The target is a nuclear transport factor 2 family protein from Alphaproteobacteria.

Target sequence: MSTAYAELAQAMDLYFDGFYTGDVDTLKKVFHPDCHLISGTGGSLANDPMEAVYARVRGRAKPSEVGQRRYDHILSIDLAGPETALVTCRIGLEPRLYTDYLNFVKLDGQWRIVSKVYTWVPVAEAAGAHPVTTAQAAE

Starting binder sequence: MYENFTLSELKGKEKKLELILESLEEFLKDKDMSKLRRKYAEKEYKFTKKVLKEVRRLKKEKEKQ

Computed backbone of the complex, before any changes:
């Protein structure tokens, strides 16, 4: 499949899986090195270059190690031209549920995120989202 | 890694990490969570607190400049 929408969906698989497994090498396939992650949650501007983002991904607990519930899905793909798109999505890192606005450009045949603006709410506000598995009870 | 952040960037990072810690503190109040999820959340909390301490140290250094 070679449509821009299919390509962007494949890029989003790398995004979702990279964060779920805490795999920086996977994330580097989809993030441009000059990308910044920007948020105004709580009324202060956070502005992180990719090196800081990768350091945090490497150092924090990995969702995949505990079989964390995945909330990941694409909300929209807005293709503005052959090399420019906005993808919006949900992604979970318990106890937080993020909504991300991802600006993509296509460079040398590859879609790259060049800016991420995001917000989050506690997952608890989405009541019933708690994982229900017998394996967690056997701990 | 944060040594190249401006004071403004450090202040923003400090607030972001504080909000993350608040979310984990609230999450850890759930006495019904599994031992595995609790251990995950405690590990995340300890790591985030360590990063916040470093960000605060650097912020204070730049405020003295």
């Amino acid at each position: 499949m070679s449509t821009a929408y299919a390509e962007l969906a494949q890029a989003m698989d790398l995004y979702f899986d990279g964060f779920y497994t805490g795999d920086v090498d996977t994330l580097k396939k989809v993030f441009h090195p000059d990308c910044h992650l920007i948020s105004g949650t709580g009324g202060s501007l956070a502005n992180d270059p990719m090196e800081a983002v990768y350091a945090r991904v490497r150092g924090r607990a990995k969702p995949s190690e505990v079989g964390q519930r995945r909330y990941d899905h694409i909300l929209s793909i807005d293709l503005a031209g052959p090399e420019t798109a906005l993808v919006t999505c949900r992604i979970g890192l318990e106890p937080r549920l993020y909504t991300d606005y991802l600006n993509f450009v296509k460079l040398d045949g590859q879609w790259r995120i060049v800016s991420k603006v995001y917000t989050w709410v506690p997952v608890a506000e989405a009541a019933g989202a708690h994982p229900v598995t017998t394996a967690q009870a056997a701990e | 890694m944060y040594e190249n952040f401006t004071l403004s960037e450090l202040k923003g990072k400090e607030k972001k990490l504080e909000l993350i810690l608040e979310s984990l503190e609230e999450f850890l109040k759930d006495k019904d969570m599994s031992k595995l999820r609790r251990k995950y959340a405690e590990k995340e909390y300890k790591f985030t607190k360590k990063v916040l301490k470093e960000v605060r140290r650097l912020k204070k250094e730049k405020e003295k400049q």

All structures here are predicted, and every binding outcome is computed from them rather than measured.

## Mutant 1: S23D

Binder Ser23, in the first helix, hydrogen-bonds to target Arg96 and rests against it and Trp120. S23D is expected to hurt, so the starting design remains the running best. Asp23 forms a salt bridge with Arg96 but loses the serine's packing, while binder Glu44 loses its own bridge to that arginine. The new carboxylate may simply compete for a charge that already has a partner.

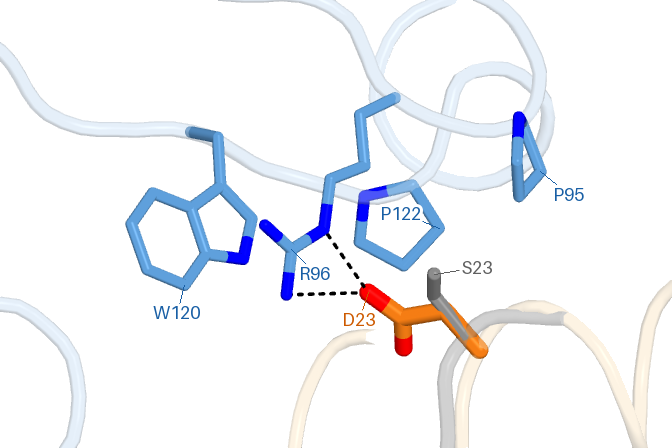
S23D, with the old side chain in gray, the new one in orange, and target Pro95, Arg96, Trp120 and Pro122 in blue. Each close-up shows one of several predicted models, with close polar atoms joined by dashes; the discussion ignores those that don't recur across predictions.

## Mutant 2: K43M

In the binder's second helix, Lys43 lies against target Ala61. The edit to methionine is expected to hurt and is dropped. Met43 still touches Ala61, but binder Tyr40 loses contact with target Lys62 and Pro63, suggesting a poorer fit one helical turn away.

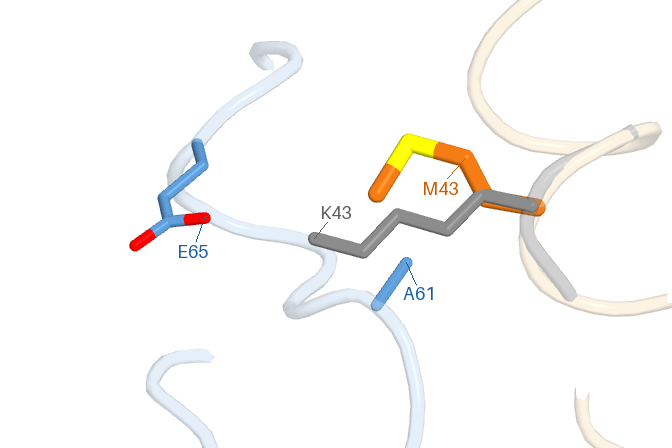
K43M beside target Ala61 and Glu65.

## Mutant 3: K13L/E44D

Binder Lys13 forms a salt bridge with target Asp48. Binder Glu44 pairs with target Arg56 and Arg96, touches Arg60 and hydrogen-bonds to the Ala61 backbone. Together, these edits are expected to hurt badly, and neither is kept. The binder can no longer be placed reliably on the target. Leucine cannot form a salt bridge and aspartate has less reach than glutamate, so either edit could be responsible.

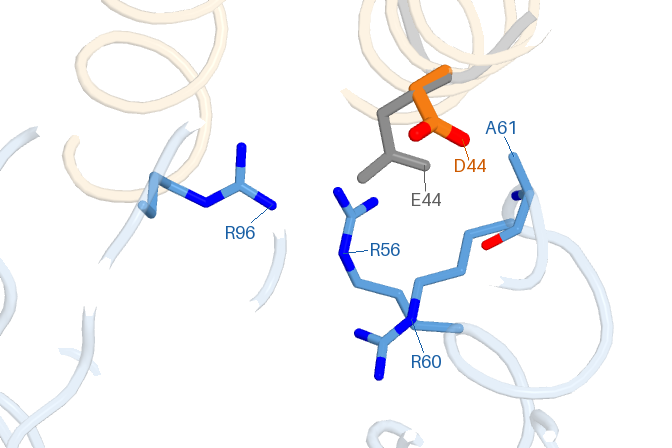
E44D laid onto the earlier design's pose, with target Arg56, Arg60, Ala61 and Arg96.

## Mutant 4: E44N

Binder Glu44, the partner of target Arg56, Arg60, Ala61 and Arg96, becomes a shorter, neutral asparagine. This is expected to help, and the mutant becomes the running best. Asn44 keeps the hydrogen bond to the Ala61 backbone and packs against that residue. The salt bridges disappear, as does the bond from binder Thr48 to target Arg56. A close fit to this target loop may matter more than charge pairing, which often gains little near water.

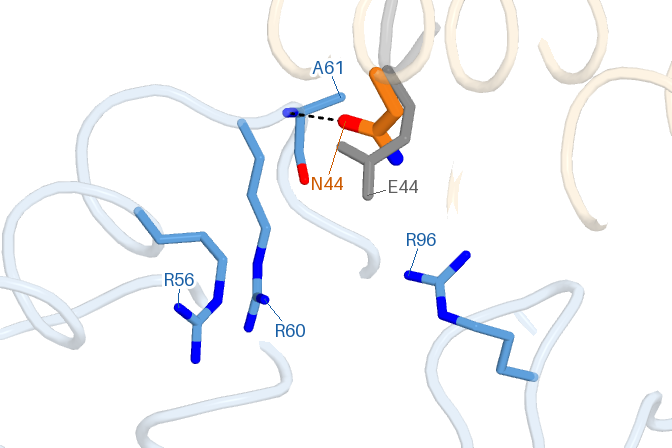
E44N among target Arg56, Arg60, Ala61 and Arg96.

## Mutant 5: D32Y

Asp32 sits in the loop between the binder's helices and has no lasting contact with the target. D32Y is expected to make no real difference and is not kept. Tyr32 finds no stable partner either, which probably explains the result.

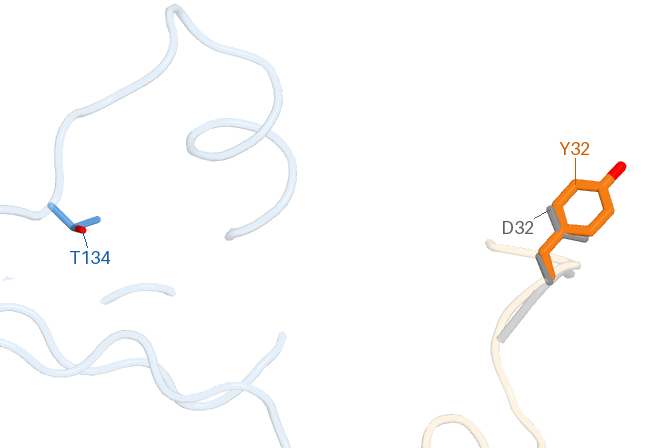
D32Y with target Thr134.

## Mutant 6: G12S/F27Y/F47L

Binder Gly12 grazes target Ser44, Leu45 and Ala46, and binder Phe27 rests on target Pro95. Binder Phe47 covers target Arg56, Gly59 and Arg60. The combination is expected to hurt severely, leaving the running best unchanged. No dependable model of the complex emerges. Crowding at position 12, an added hydroxyl at 27 or the missing ring at 47 could each contribute.

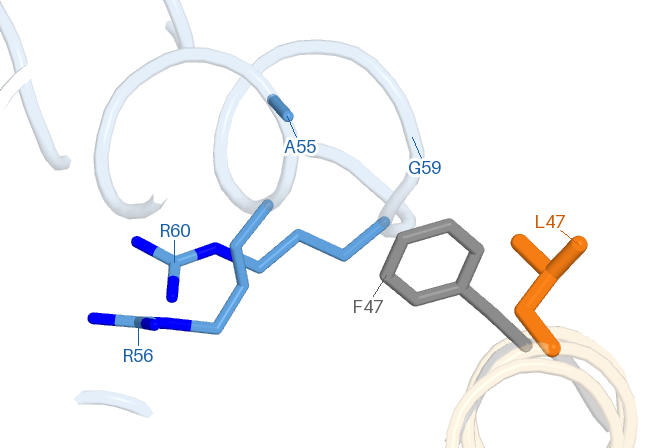
F47L overlaid on the earlier design's pose, near target Ala55, Arg56, Gly59 and Arg60.

## Mutant 7: K16E

Lys16, in the binder's first helix, touches target Ala46, forms a salt bridge with Asp48 and hydrogen-bonds to Tyr118. It also lies near the positive charge of target Arg56. Reversing its charge is expected to help, and K16E joins E44N in the running best.

Glu16 keeps the Ala46 and Tyr118 contacts, although it now sits near the like-charged Asp48. Binder Phe5 gains packing against target Asp48 and Ala52, and binder Leu19 against target Trp120. Relief from the Arg56 repulsion, together with this added packing, plausibly outweighs the lost bridge.

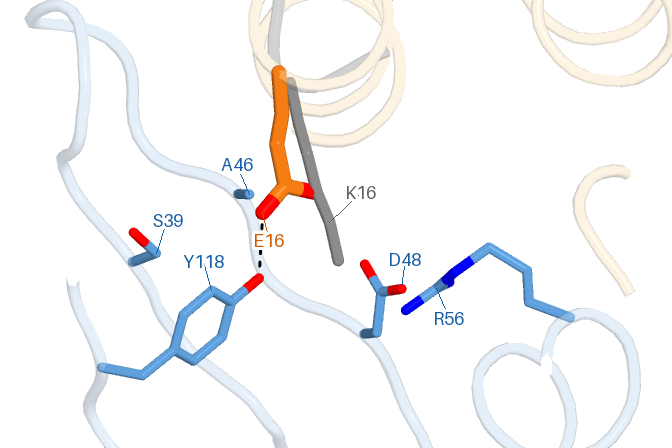
K16E with target Ser39, Ala46, Asp48, Arg56 and Tyr118.

## Mutant 8: F5I/E9F/G12F

Phe5, in the binder's opening loop, lies against target Asp48, Pro49 and Ala52. Binder Glu9 brushes target Asn47, and binder Gly12 skims target Ser44 to Ala46. These edits are expected to hurt greatly and are discarded. The prediction settles on no clear binding arrangement. Bulky rings at 9 and 12 might push the first helix off the target, but losing the ring at 5 could matter as much.

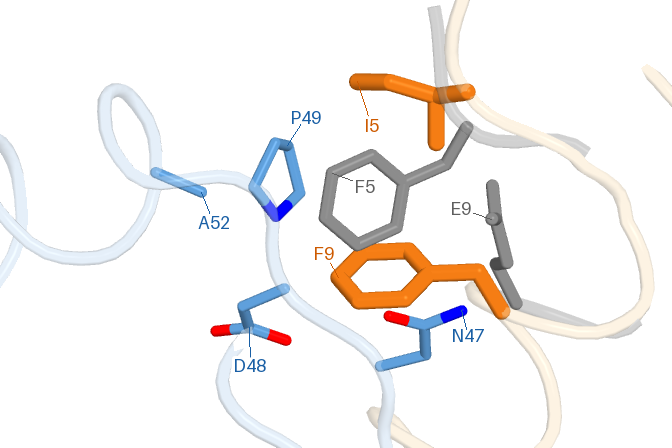
F5I and E9F laid onto the earlier design's pose, with target Asn47, Asp48, Pro49 and Ala52.

## Mutant 9: F47Y

This edit adds a hydroxyl to binder Phe47, whose ring lies across target Arg56, Gly59 and Arg60. It is expected to hurt, so phenylalanine stays. Tyr47 retains that packing and adds a hydrogen bond to the target's Ala55 backbone, while binder Phe5 loses touch with target Asp48. The new bond may not repay the cost of taking the hydroxyl out of water.

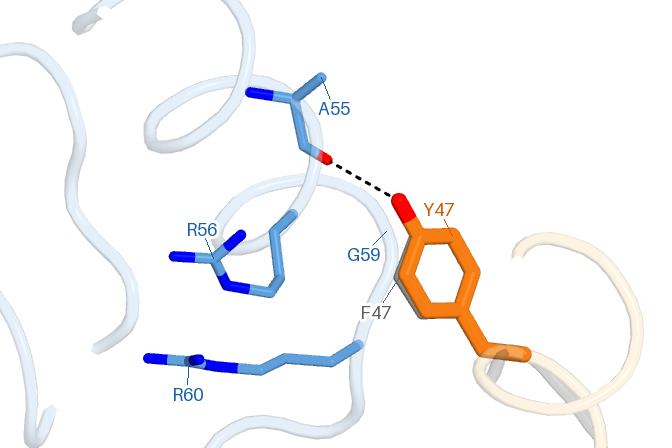
F47Y against target Ala55, Arg56, Gly59 and Arg60.

## Mutant 10: E9Q/K13R/R57K

Binder Glu9 only just reaches target Asn47, binder Lys13 pairs with target Asp48 close to Arg56, and binder Arg57 has no regular partner on the target. The set is expected to help, and all three edits enter the running best.

Gln9 hydrogen-bonds to the Asn47 backbone, Arg13 keeps the Asp48 bridge, and Lys57 stays out of the interface. Binder Glu16 and Ile20 gain contacts with target Trp120, while binder Ser23 lets go of target Arg96. A better-seated first helix is a likely explanation, though no single edit can be credited.

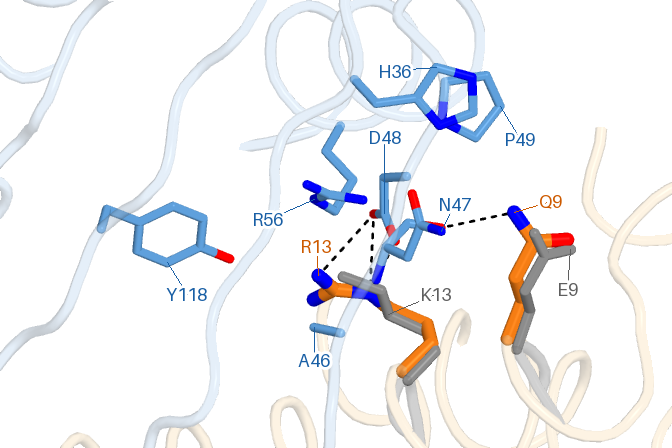
K13R and E9Q with nearby target residues, including Asn47, Asp48 and Arg56.

## Mutant 11: I20L/D32Y/L36K

Binder Ile20 contacts target Arg96 and Trp120, binder Leu36 meets target Val66, and binder Asp32 has no firm target contact. The edits are expected neither to help nor to hurt, and the running best stands. Leu20 keeps only Arg96, Lys36 still meets Val66, and Tyr32 remains unengaged. Binder Glu16 trades its bond to target Tyr118 for a salt bridge with Arg96. Gains and losses may cancel, with lysine's hydrocarbon stem standing in for leucine.

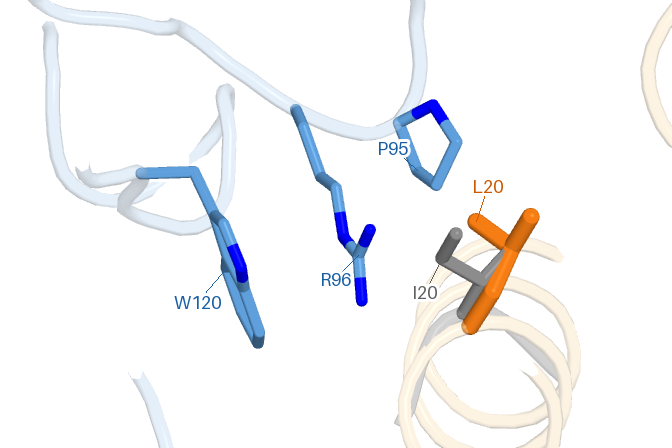
I20L near target Pro95, Arg96 and Trp120.

## Mutant 12: D32Y

D32Y is now made alone on the running best, where binder Asp32 still has no consistent target contact. The expected effect is again neutral, and aspartate is retained. The tyrosine does not engage the target, as would be expected of a position outside the interface.

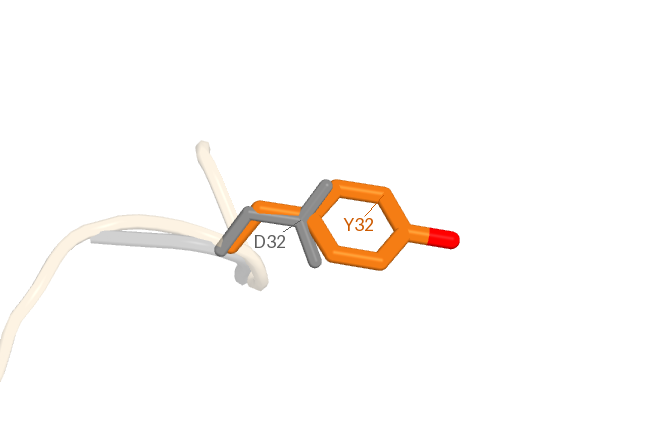
D32Y, with no target residue close enough to be drawn.

## Mutant 13: L19M/S23I/Y40K

Binder Leu19 touches target Thr41 and Trp120, and binder Ser23 also touches Trp120. Tyr40, in the binder's second helix, nestles among target Ala61, Lys62, Pro63, Val66 and Gln68, hydrogen-bonding to Gln68 and the Glu94 backbone. This mutant is expected to hurt a great deal and is set aside.

Met19 adds a contact with target Gly42, and Ile23 adds target Pro95 and Pro122. Lys40 keeps only Ala61 and Val66 and makes neither hydrogen bond. Losing the tyrosine is the likeliest cause, although it is not tested alone.

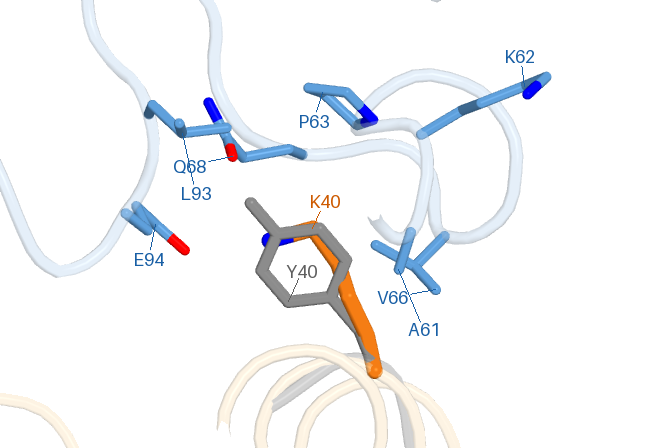
Y40K among target Ala61, Lys62, Pro63, Val66, Gln68, Leu93 and Glu94.

## Mutant 14: I20Y/V51Q

Binder Ile20 leans on target Arg96 and Trp120, while Val51, in the binder's second helix, makes no sustained target contact. Changing both is expected to help, giving a new running best. Tyr20 lies against target Pro95 and Arg96, and Gln51 reaches target Arg56. Binder Met1 now also touches Arg56, and binder Tyr2 hydrogen-bonds to it, though binder Glu16 loses target Tyr118. Fuller packing around the two arginines may explain the gain, which could come from either edit or both.

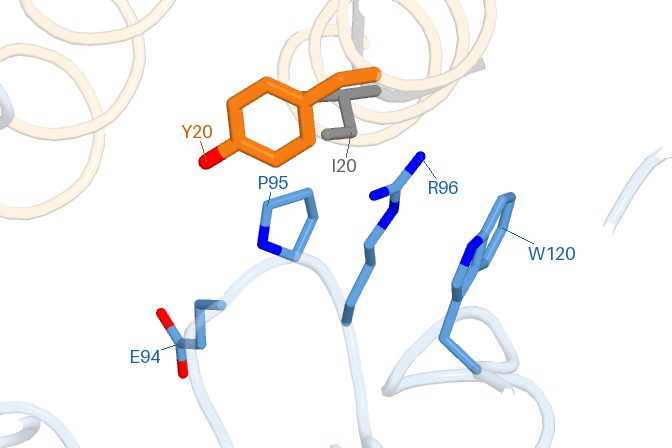
I20Y with target Glu94, Pro95, Arg96 and Trp120.

## Mutant 15: K11N/E16K/Y40L

Binder Lys11 has no settled target contact, and binder Glu16 by now touches target Ala46 and pairs with Arg96. Binder Tyr40 holds the target's Ala61 to Gln68 stretch and Glu94. Replacing all three is expected to hurt, and none of the edits carries forward.

Asn11 grazes target Ser44. Lys16 gives up the Arg96 bridge but hydrogen-bonds to the target backbone at Ser39, Thr41 and Ser44. Leu40 retains only Ala61 and Val66. The new bonds apparently cannot offset what is lost at 16, at 40 or at both.

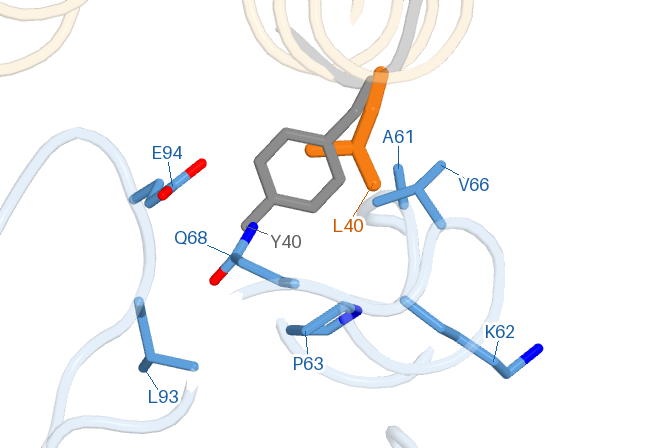
Y40L among target Ala61, Lys62, Pro63, Val66, Gln68, Leu93 and Glu94.

## Mutant 16: E16W

Tryptophan replaces binder Glu16, which rests on target Ala46 and forms a salt bridge with Arg96. The edit is expected to hurt, so glutamate stays. Trp16 keeps Ala46 and hydrogen-bonds to target Tyr118, but the bridge is gone. Binder Tyr2 also loses its bond to target Arg56, and binder Gln9 its packing against target Asn47. An acid seems to suit this arginine-flanked spot better than a large neutral ring.

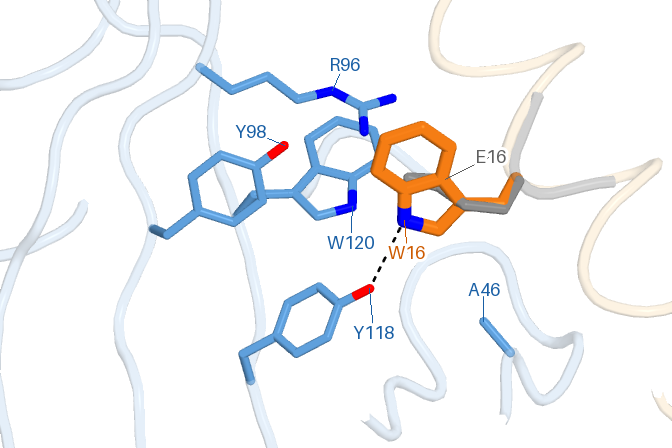
E16W with target Ala46, Arg96, Tyr98, Tyr118 and Trp120.

## The final design

The overall best is mutant 14, which carries E9Q/K13R/K16E/I20Y/E44N/V51Q/R57K relative to the start. It is predicted to bind far better than the starting design, and its interface is modelled with confidence.

Final binder sequence: MYENFTLSQLKGREKELELYLESLEEFLKDKDMSKLRRKYAEKNYKFTKKQLKEVRKLKKEKEKQ

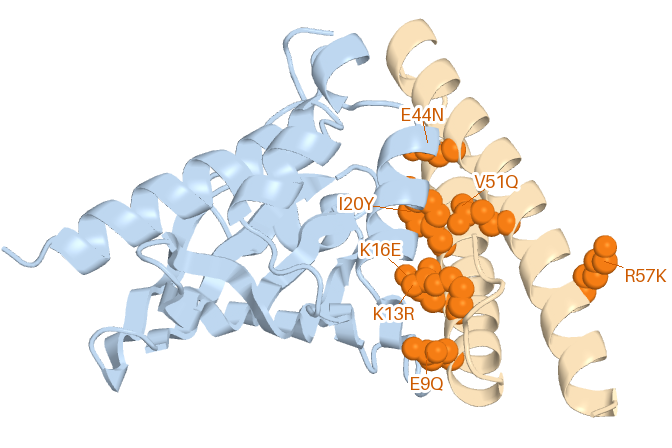
The whole final complex, with the target in pale blue, the binder in pale orange and the side chains that differ from the start as orange spheres.

## What the target wants

Along the binder's first helix, the predictions favor glutamate at 16, which pairs with target Arg96, and a positive side chain at 13 for target Asp48. The best design also has an amide at 9 for the target's Asn47 backbone and tyrosine at 20 against target Pro95 and Arg96, though each arrives with other edits. Small, neutral serine is preferred to aspartate at 23.

On the second helix, they favor asparagine at 44 for the target's Ala61 backbone, lysine over methionine at 43, and phenylalanine at 47 across target Arg56, Gly59 and Arg60. Binder Tyr40 appears to be an anchor, combining broad packing with hydrogen bonds, and both mutants that remove it fare worse. Binder Met1, Tyr2 and Gln51 gather around target Arg56, while the rings of binder Phe5 and Phe27 cover target Pro49 and Pro95, respectively.

The predictions argue against lysine or tryptophan at binder position 16 and a hydroxyl on the ring at 47, and show no gain from tyrosine at 32. Enlarging Gly12 while altering the binder's interface aromatics is strongly disfavored, although those effects cannot be separated. A new salt bridge or hydrogen bond is best judged alongside the packing gained or lost with it.